Target, response regulator MtrA (Bacteria candidate phyla): MNNKLIFIVDDEPAICRLMRILLEDTGYDIKEFHNGAELMEELLHSALPELVLLDIMLPGMNGYDICRFIKNDPALKQIKVLLFSALSENEMKGKAETSGADAYFSKNIELEYLREKIVTAINPQL
Starting binder, a nanobody: QVQLQESGGGLVQAGGSLRLSCAASGRTFSLVAMGWFRQAPGKEREFVATIILKVGETYYTDSVKGRFTISRDNAKNTVYLQMNSLKPDDTAVYYCAASSGLSNLGRSPADVNYWGQGTQVTVSS

Here is the predicted structure of the unmutated complex.
Amino acid sequence: MNNKLIFIVDDEPAICRLMRILLEDTGYDIKEFHNGAELMEELLHSALPELVLLDIMLPGMNGYDICRFIKNDPALKQIKVLLFSALSENEMKGKAETSGADAYFSKNIELEYLREKIVTAINPQL
Amino acid sequence: QVQLQESGGGLVQAGGSLRLSCAASGRTFSLVAMGWFRQAPGKEREFVATIILKVGETYYTDSVKGRFTISRDNAKNTVYLQMNSLKPDDTAVYYCAASSGLSNLGRSPADVNYWGQGTQVTVSS
């Protein structure tokens, strides 16, 4: 069985744990990060994920800027970046598109619909 | 399509205890968090406690920490609020609340999707 890797980045640990449970049966390995610095350290020194689920409102760092950094780096730009936030999709649209994010969505959607969006993003042929 | 039913309110002397219950029915599999808010006369509804149903993490407003405990049964359709060392300032209508999204994990009234009818708690001096 081939294990694939997803990073979940949110400063609320309970959200990271919820996402791990939500994605547990997908066959993906899940790593959780609670700030941008931890994420950036991992991206520089470890195996790269297929997808990063990235909160926009991180302490000390802006998720839009992190996404743009990933997408502008030739070694990292293949990583899919999904942004999520308590903001509405209308509030995110301009900055999310400018950052190069593969998708963006509100934290206010129901959890099972959020799972469907993530699963579709990592494997659209499924 | 979630309905919430509170019970357990009443009159208690300062220093006493009460246990509130909230049973959820309907489309409960979609819920992320259940908890309690309260509203005293002339005040806005304020967050009291919440539990994240799938992971068991709990959050409390500062004024109730160490005195109140939120918990759930094994079926995850009922939550309880054990209220100990009650003070007159705890007097309020207590509302069960449930949320289906991740925003603030249900700790703000704006993020609550379903409310109960409320149960009165009165703490006499």
């Amino acid at each position: 069985m081939n294990n694939k890797l997803i990073f979940i980045v949110d400063d609320e640990p309970a959200i990271c744990r919820l996402m791990r449970i939500l994605l547990e049966d997908t066959g993906y390995d899940i790593k959780e990060f609670h700030n941008g610095a931890e994420l950036m350290e991992e991206l520089l020194h470890s195996a790269l994920p297929e997808l990063v689920l990235l909160d926009i409102m991180l302490p000390g760092m802006n998720g839009y800027d992190i996404c743009r950094f990933i997408k502008n780096d030739p070694a990292l730009k293949q990583i899919k970046v999904l942004l999520f936030s308590a903001l509405s999709e209308n509030e995110m649209k301009g900055k999310a598109e400018t950052s190069g994010a593969d998708a963006y969505f509100s934290k206010n959607i129901e959890l099972e619909y959020l799972r469907e969006k993530i699963v579709t993003a990592i494997n659209p042929q499924l | 399509q979630v309905q919430l039913q509170e019970s357990g309110g009443g009159l208690v002397q300062a220093g006493g205890s009460l246990r509130l219950s909230c049973a959820a029915s309907g489309r409960t599999f979609s819920l992320v968090a259940m908890g309690w808010f309260r509203q005293a006369p002339g005040k806005e509804r304020e967050f009291v406690a919440t539990i994240i149903l799938k992971v068991g993490e709990t959050y409390y407003t500062d004024s109730v920490k160490g005195r109140f405990t939120i918990s759930r049964d094994n079926a995850k359709n009922t939550v309880y609020l054990q209220m100990n060392s009650l003070k007159p300032d705890d007097t309020a209508v207590y509302y069960c609340a449930a949320s289906s999204g991740l925003s603030n994990l249900g700790r703000s009234p704006a993020d609550v999707n379903y409310w109960g009818q409320g149960t009165q708690v009165t703490v006499s001096s």

Every structure and outcome below is computed, not measured: how well a variant binds is a prediction read from a model's scoring of the interface. Residues are numbered sequentially along each chain as shown.

## Variant 1: serine 103

What does the mutation serine 103 to glycine, in the binder's CDR3, do to the starting template?

It is predicted to be neutral, so the template stays as it is. Ser103 hydrogen-bonds to the target's Asn108; Gly103 only grazes Ile15, Lys107 and Asn108. Glycine has no side chain to make that bond. Elsewhere, Ser100 gains a backbone hydrogen bond with Leu111, and Leu102 trades Ile15 for Leu18 and Leu114, which may offset the loss.

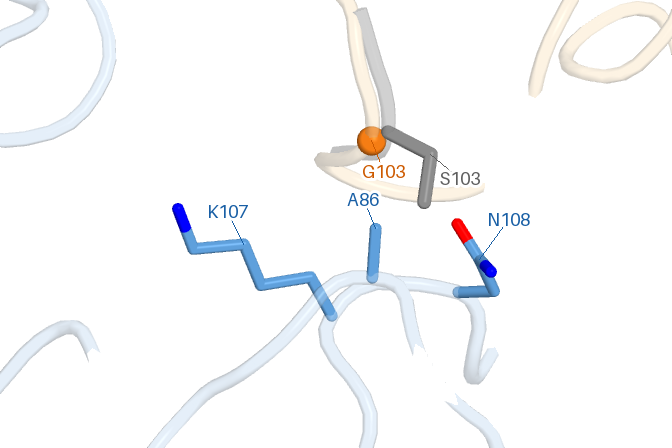
Serine 103 to glycine, with the old side chain in gray, the new residue in orange and target residues Ala86, Lys107 and Asn108 in blue. In every panel, a dashed line is a polar contact in that particular model; the text follows the consensus of the predictions, so the two can differ.

## Variant 2: tyrosine 59

How does the template respond to tyrosine 59 to arginine, in CDR2?

The mutation is predicted to be neutral and is not carried forward. Tyr59 rests against the target's Glu12 and hydrogen-bonds to it; Arg59 forms a salt bridge with the same residue. One polar interaction probably stands in for the other, since arginine's positive charge suits an acidic partner.

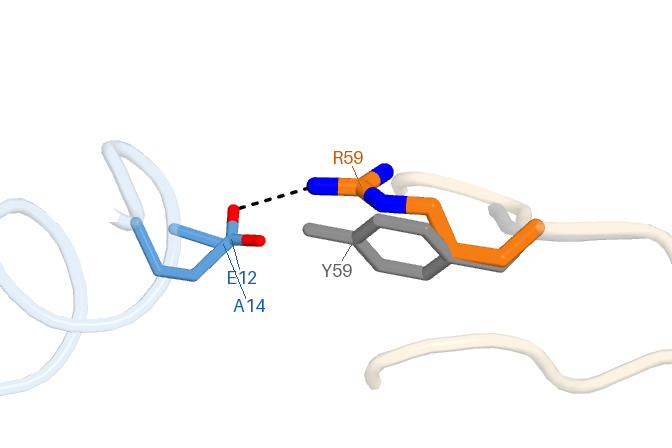
Tyrosine 59 to arginine, shown with target residues Glu12 and Ala14.

## Variant 3: isoleucine 52 and arginine 107

What if isoleucine 52 to valine, in CDR2, is combined with arginine 107 to isoleucine, in CDR3?

Together they are predicted to be strongly deleterious, and the template is kept. In it, Ile52 lies against Leu18 and Arg107 forms a salt bridge with Glu12, both on the target. The model finds no reliable placement for the variant, so its new contacts cannot be read. Isoleucine carries no charge to pair with Glu12, a plausible part of the problem, but the two effects are not separated.

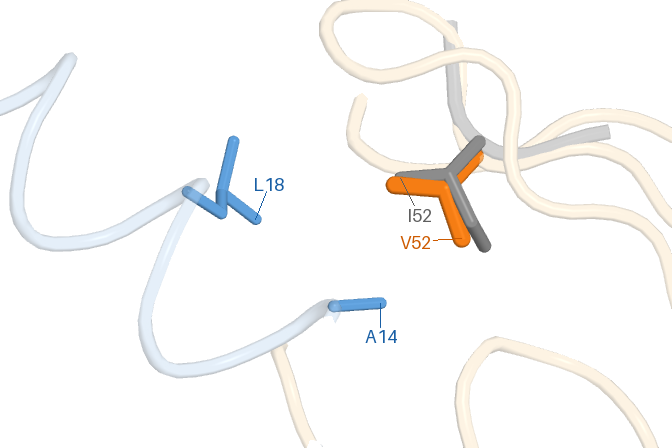
Isoleucine 52 to valine, shown with target residues Ala14 and Leu18.

## Variant 4: valine 55 and leucine 105

Can the template take valine 55 to glutamate, in CDR2, along with leucine 105 to valine, in CDR3?

This pair is predicted to be strongly deleterious; neither mutation is kept. Val55 touches the target's Arg17 and Leu18, while Leu105 sits against Glu12 and Ile15. The variant's position on the target is too uncertain to show what replaces these contacts. A charged glutamate may fit poorly beside Leu18, though the shorter valine at 105 could matter as much.

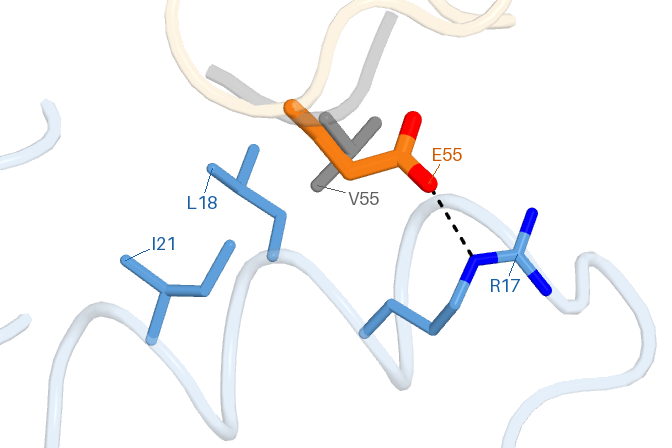
Valine 55 to glutamate, shown with target residues Arg17, Leu18 and Ile21.

## Variant 5: serine 30 and serine 100

What follows from serine 30 to glycine, in CDR1, plus serine 100 to asparagine, in CDR3?

The double mutation is predicted to be neutral, leaving the template unchanged. Ser30 makes only a light contact with the target's Glu110, and Gly30 makes no lasting one. At position 100, serine and asparagine alike skim Ile109, Glu110 and Leu111. With so little contact altered, a flat result is unsurprising.

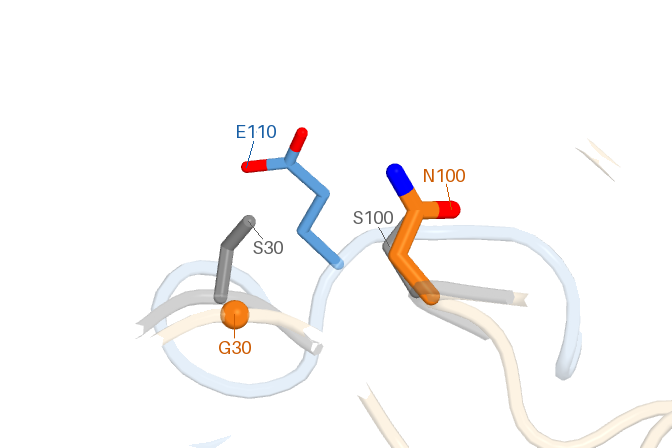
Serine 30 to glycine and serine 100 to asparagine, shown with target residue Glu110.

## Variant 6: phenylalanine 29 and leucine 105

How does the template fare with phenylalanine 29 to serine, in CDR1, and leucine 105 to alanine, in CDR3?

The prediction is strongly deleterious, so both mutations are dropped. Phe29 has no lasting contact with the target, whereas Leu105 lies against Glu12 and Ile15. No trustworthy bound arrangement emerges for the variant. Alanine's smaller side chain would be expected to cover less of Ile15, but the change at Phe29 cannot be ruled out as a cause.

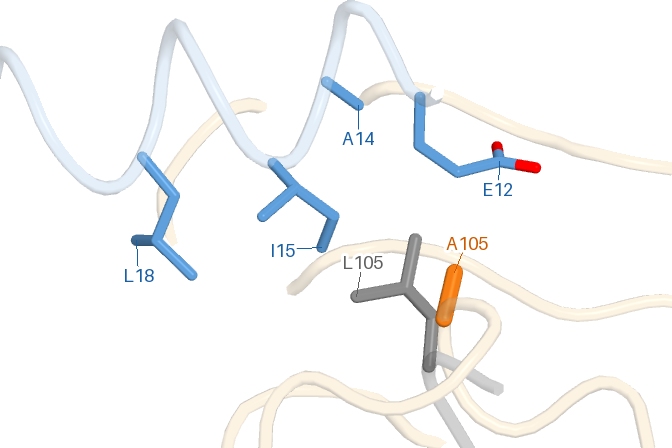
Leucine 105 to alanine, shown with target residues Glu12, Ala14, Ile15 and Leu18.

## Variant 7: glutamate 57

What does glutamate 57 to phenylalanine, in CDR2, do?

It is predicted to be beneficial and becomes part of the template. Glu57 touches the target's Ala14 and forms a salt bridge with Arg17. Phe57 gives up that charge pair but contacts Pro13, Ala14 and Arg17. A likely reason is that a large, nonpolar aromatic ring suits Pro13 and Ala14 better than a charged side chain does.

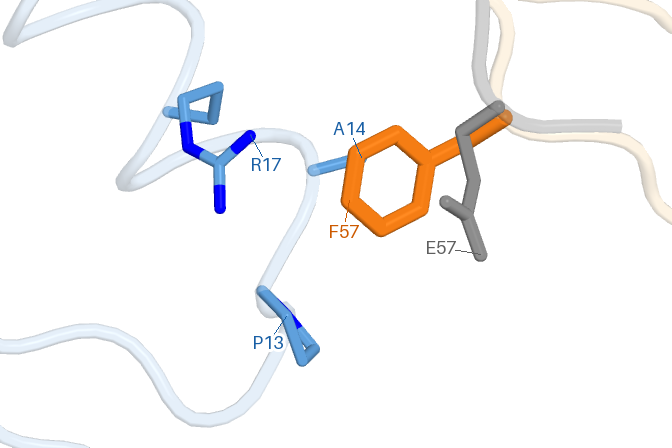
Glutamate 57 to phenylalanine, shown with target residues Pro13, Ala14 and Arg17.

## Variant 8: valine 55 and tyrosine 59

With Phe57 in place, what happens when valine 55 to tyrosine and tyrosine 59 to phenylalanine are made together in CDR2?

They are predicted to be strongly deleterious, and the template does not change. Val55 contacts the target's Arg17 and Leu18; Tyr59 touches Glu12 and hydrogen-bonds to it. The variant's own contacts remain unknown for want of a dependable pose. Phenylalanine lacks the hydroxyl and cannot replace that bond, yet the much bulkier residue at 55 may be equally to blame.

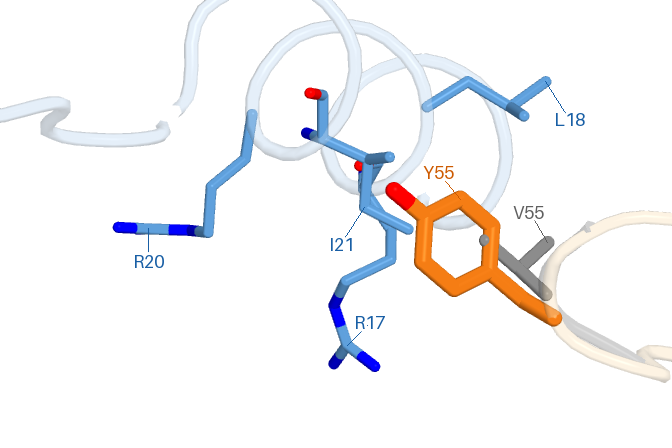
Valine 55 to tyrosine, laid onto the earlier design's pose, with target residues Arg17, Leu18, Arg20 and Ile21.

## Variant 9: arginine 107

Is arginine 107 to tyrosine, in CDR3, tolerated on its own?

This single mutation is predicted to be strongly deleterious; Arg107 remains in the template. There it forms a salt bridge with the target's Glu12. The model cannot settle how the tyrosine variant binds. Tyrosine is normally uncharged, so losing the charge pair is a reasonable suspect.

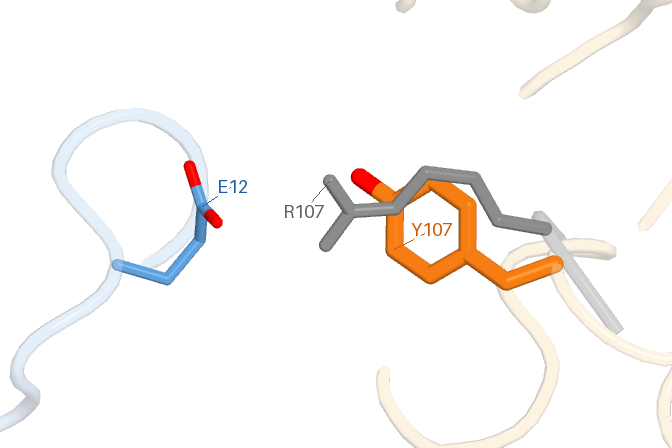
Arginine 107 to tyrosine, laid onto the earlier design's pose, with target residue Glu12.

## Variant 10: valine 32 and leucine 105

What is the effect of valine 32 to proline, in CDR1, together with leucine 105 to glycine, in CDR3?

A strongly deleterious effect is predicted, and neither mutation advances. Val32 rests on the target's Leu111, and Leu105 on Glu12 and Ile15. Where the variant would sit is left unresolved. Glycine removes the whole leucine side chain, which probably hurts, but proline's rigidity at 32 may also contribute.

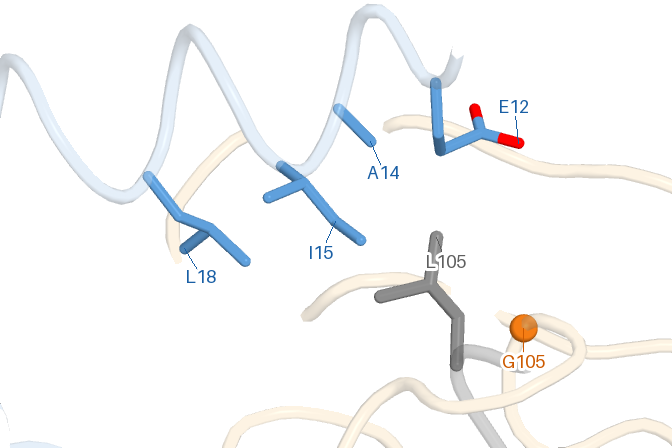
Leucine 105 to glycine, laid onto the earlier design's pose, with target residues Glu12, Ala14, Ile15 and Leu18.

## Variant 11: serine 100 and glycine 101

How does the template change with serine 100 to leucine and glycine 101 to threonine, neighbors in CDR3?

The pair is predicted to be beneficial, and both mutations join the template. Ser100 and Gly101 make only light contacts with the target. Leu100 settles against Glu110, and Thr101 against Asn108 and Ile109, while Phe57 loses its contact with Arg17. The larger side chains probably cover more of the target's loop, though the gain cannot be divided between them.

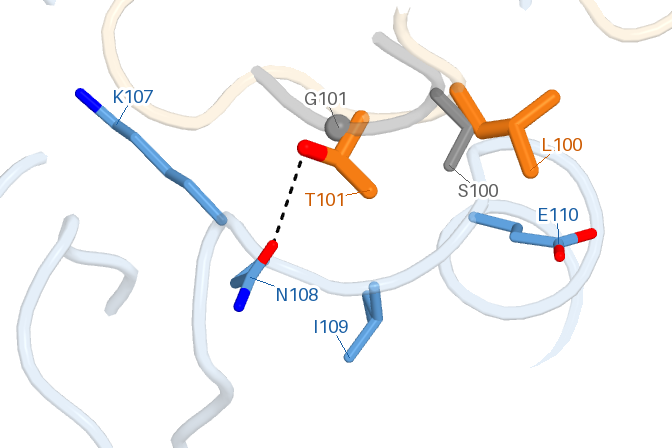
Serine 100 to leucine and glycine 101 to threonine, shown with target residues Lys107, Asn108, Ile109 and Glu110.

## Variant 12: leucine 100 and leucine 105

What if leucine 100 to valine and leucine 105 to glycine are introduced together in CDR3?

They are predicted to be strongly deleterious, so the template keeps both leucines. Leu100 contacts the target's Glu110; Leu105 contacts Glu12 and Ile15. Again the modelled placement is unreliable. The complete loss of a side chain at 105 looks the more drastic change, but this variant does not isolate it.

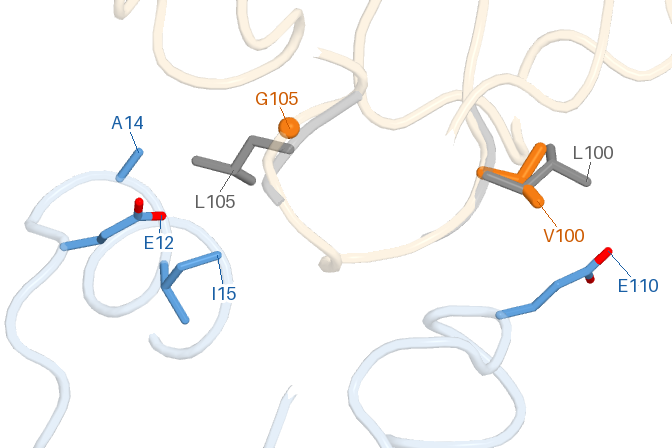
Leucine 100 to valine and leucine 105 to glycine, shown with target residues Glu12, Ala14, Ile15 and Glu110.

## Variant 13: isoleucine 52

Does isoleucine 52 to leucine, in CDR2, make a difference?

Yes: it is predicted to be deleterious, and Ile52 stays. Ile52 sits firmly against the target's Leu18, whereas Leu52 makes only light contact with Ala14 and Leu18. The salt bridge between Arg107 and Glu12 also disappears. Although the two side chains are equal in size, leucine's different branching may fit this spot less well.

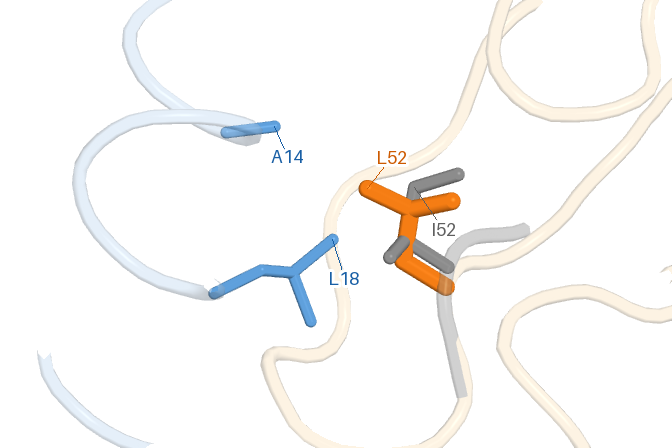
Isoleucine 52 to leucine, shown with target residues Ala14 and Leu18.

## Variant 14: lysine 54 and serine 103

What do lysine 54 to arginine, in CDR2, and serine 103 to arginine, in CDR3, do together?

Their combined effect is predicted to be neutral, and neither is adopted. Lys54 skims the target's Leu18 and Ile21; Arg54 does the same and reaches Leu22. Ser103 touches Asn108 and makes a backbone hydrogen bond with Lys107. Arg103 lacks that bond but contacts Ala86 and Asn108, perhaps balancing the loss.

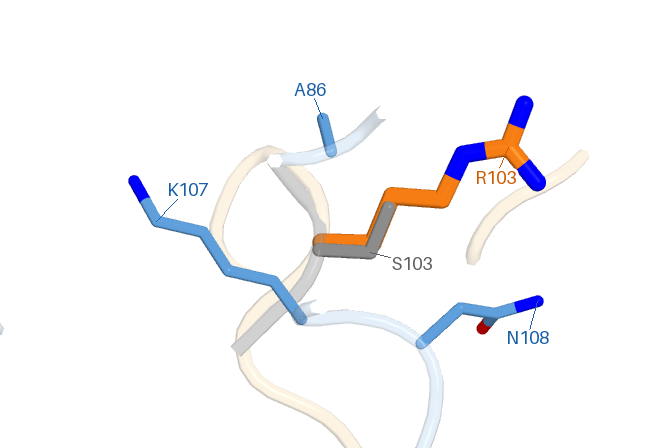
Serine 103 to arginine, shown with target residues Ala86, Lys107 and Asn108.

## Variant 15: isoleucine 52 and lysine 54

How does the template respond to isoleucine 52 to leucine plus lysine 54 to arginine, both in CDR2?

The combination is predicted to be deleterious and is set aside. Leu52 again has only a light hold on the target's Ala14 and Leu18, and the Arg107 salt bridge with Glu12 is absent. Arg54 gains a salt bridge with Glu112, a sensible pairing of opposite charges that evidently does not rescue the prediction.

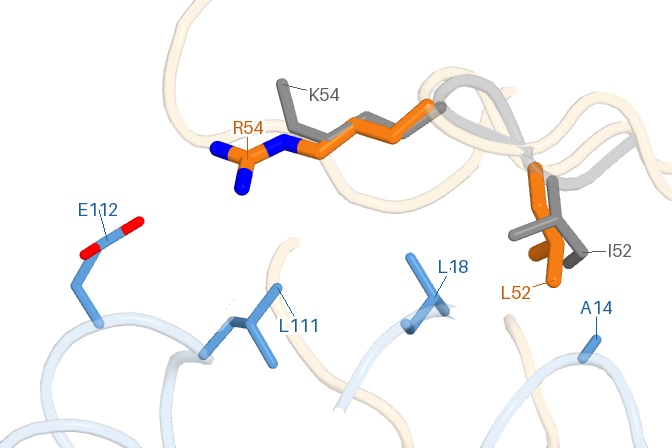
Isoleucine 52 to leucine and lysine 54 to arginine, shown with target residues Ala14, Leu18, Leu111 and Glu112.

## Variant 16: lysine 54 and leucine 100

What is the result of lysine 54 to alanine, in CDR2, with leucine 100 to glycine, in CDR3?

It is predicted to be deleterious, so the template stands. Ala54 keeps the light contacts that Lys54 makes with the target's Leu18 and Ile21. Leu100 contacts Glu110 more fully, while Gly100 just brushes Glu110 and Leu111. The missing leucine side chain is the clearer loss, but the mutations are not tested apart.

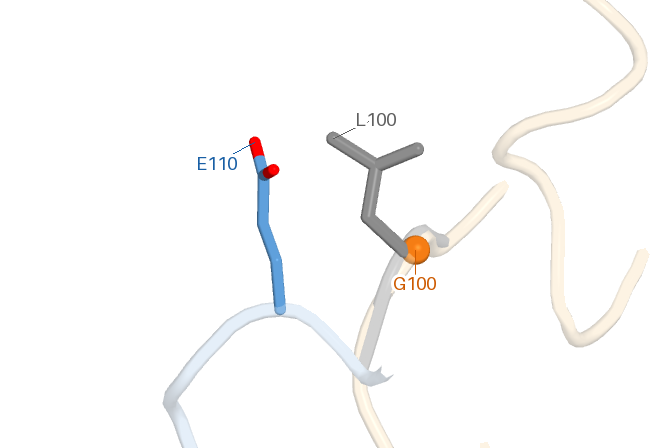
Leucine 100 to glycine, shown with target residue Glu110.

## Variant 17: lysine 54 and leucine 102

What happens with lysine 54 to arginine, in CDR2, and leucine 102 to threonine, in CDR3?

This variant is predicted to be beneficial, and both mutations enter the template. Arg54 lightly touches the target's Leu18, Ile21 and Leu22. Leu102 contacts Lys107 and Leu111 and has a backbone hydrogen bond with Lys107; Thr102 loses that bond and contacts Ile15 and Leu111. The salt bridge from Arg107 to Glu12 also vanishes. These contacts do not clearly explain the gain.

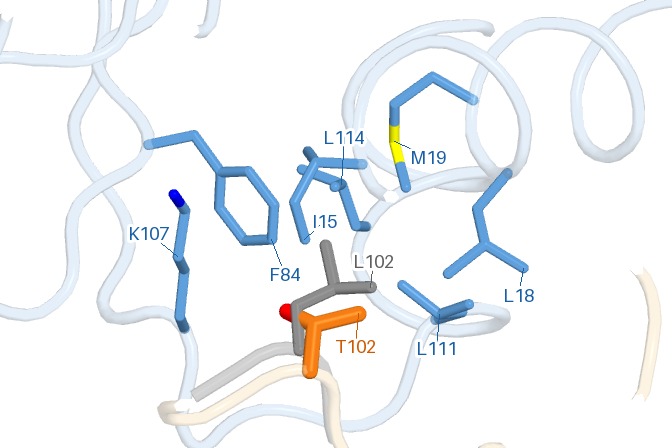
Leucine 102 to threonine, shown with target residues Ile15, Leu18, Met19, Phe84, Lys107, Leu111 and Leu114.

## Variant 18: phenylalanine 29 and proline 109

Can the template accommodate phenylalanine 29 to serine, in CDR1, and proline 109 to glutamate, in CDR3?

The two are predicted to be strongly deleterious, and both are rejected. Neither Phe29 nor Pro109 has a lasting contact with the target, and the variant lacks a believable pose. Contacts therefore offer no explanation; an effect on the binder's own loops is possible but not shown.

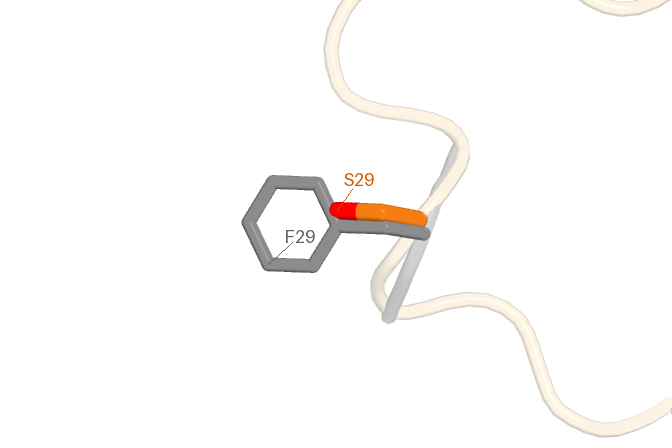
Phenylalanine 29 to serine, laid onto the earlier design's pose, with no target residue close enough to be drawn.

## What does this target want from a binder?

The best design overall is the template after variant 17. It carries Arg54, Phe57, Leu100, Thr101 and Thr102, and is predicted to be strongly beneficial relative to the starting binder.

Final design: QVQLQESGGGLVQAGGSLRLSCAASGRTFSLVAMGWFRQAPGKEREFVATIILRVGFTYYTDSVKGRFTISRDNAKNTVYLQMNSLKPDDTAVYYCAASLTTSNLGRSPADVNYWGQGTQVTVSS

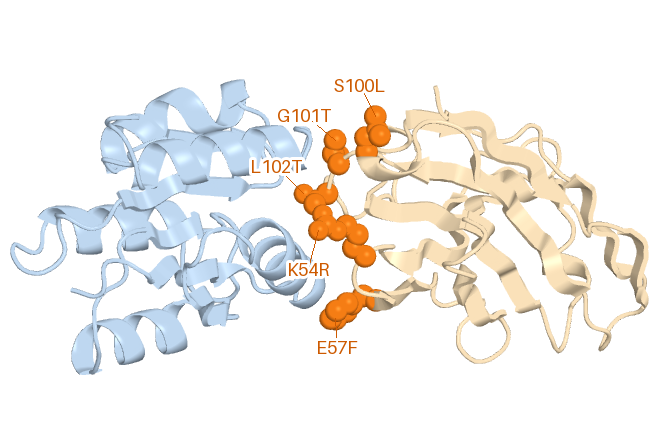
The whole final complex, with the target in pale blue, the binder in pale orange and the side chains that differ from the start as orange spheres.

The predictions favor nonpolar side chains against the target's helical surface: Val32 on Leu111, Ile52 and Val55 on Leu18, Phe57 on Pro13 and Ala14, and Leu105 on Ile15. Isoleucine at 52 is preferred to leucine. Every variant that changes Leu105 or Val55 fares much worse, but always with a second mutation, so caution about these positions is well founded while their individual weight is unproven.

Along the loop from Lys107 to Glu110, Leu100 and Thr101 are favored as a pair. Thr102 is favored alongside Arg54, with the credit unresolved. Position 103 appears tolerant: glycine is neutral alone, and arginine is neutral together with Arg54.

Near Glu12, a polar or positively charged residue at 59 is suitable, as tyrosine and arginine rank alike. Arg107 is best kept, since tyrosine there is strongly deleterious by itself. Its salt bridge cannot be the whole reason, because the best design lacks it. Changing Phe29 is also best avoided: both variants that do so fail badly in the predictions, though each carries another mutation.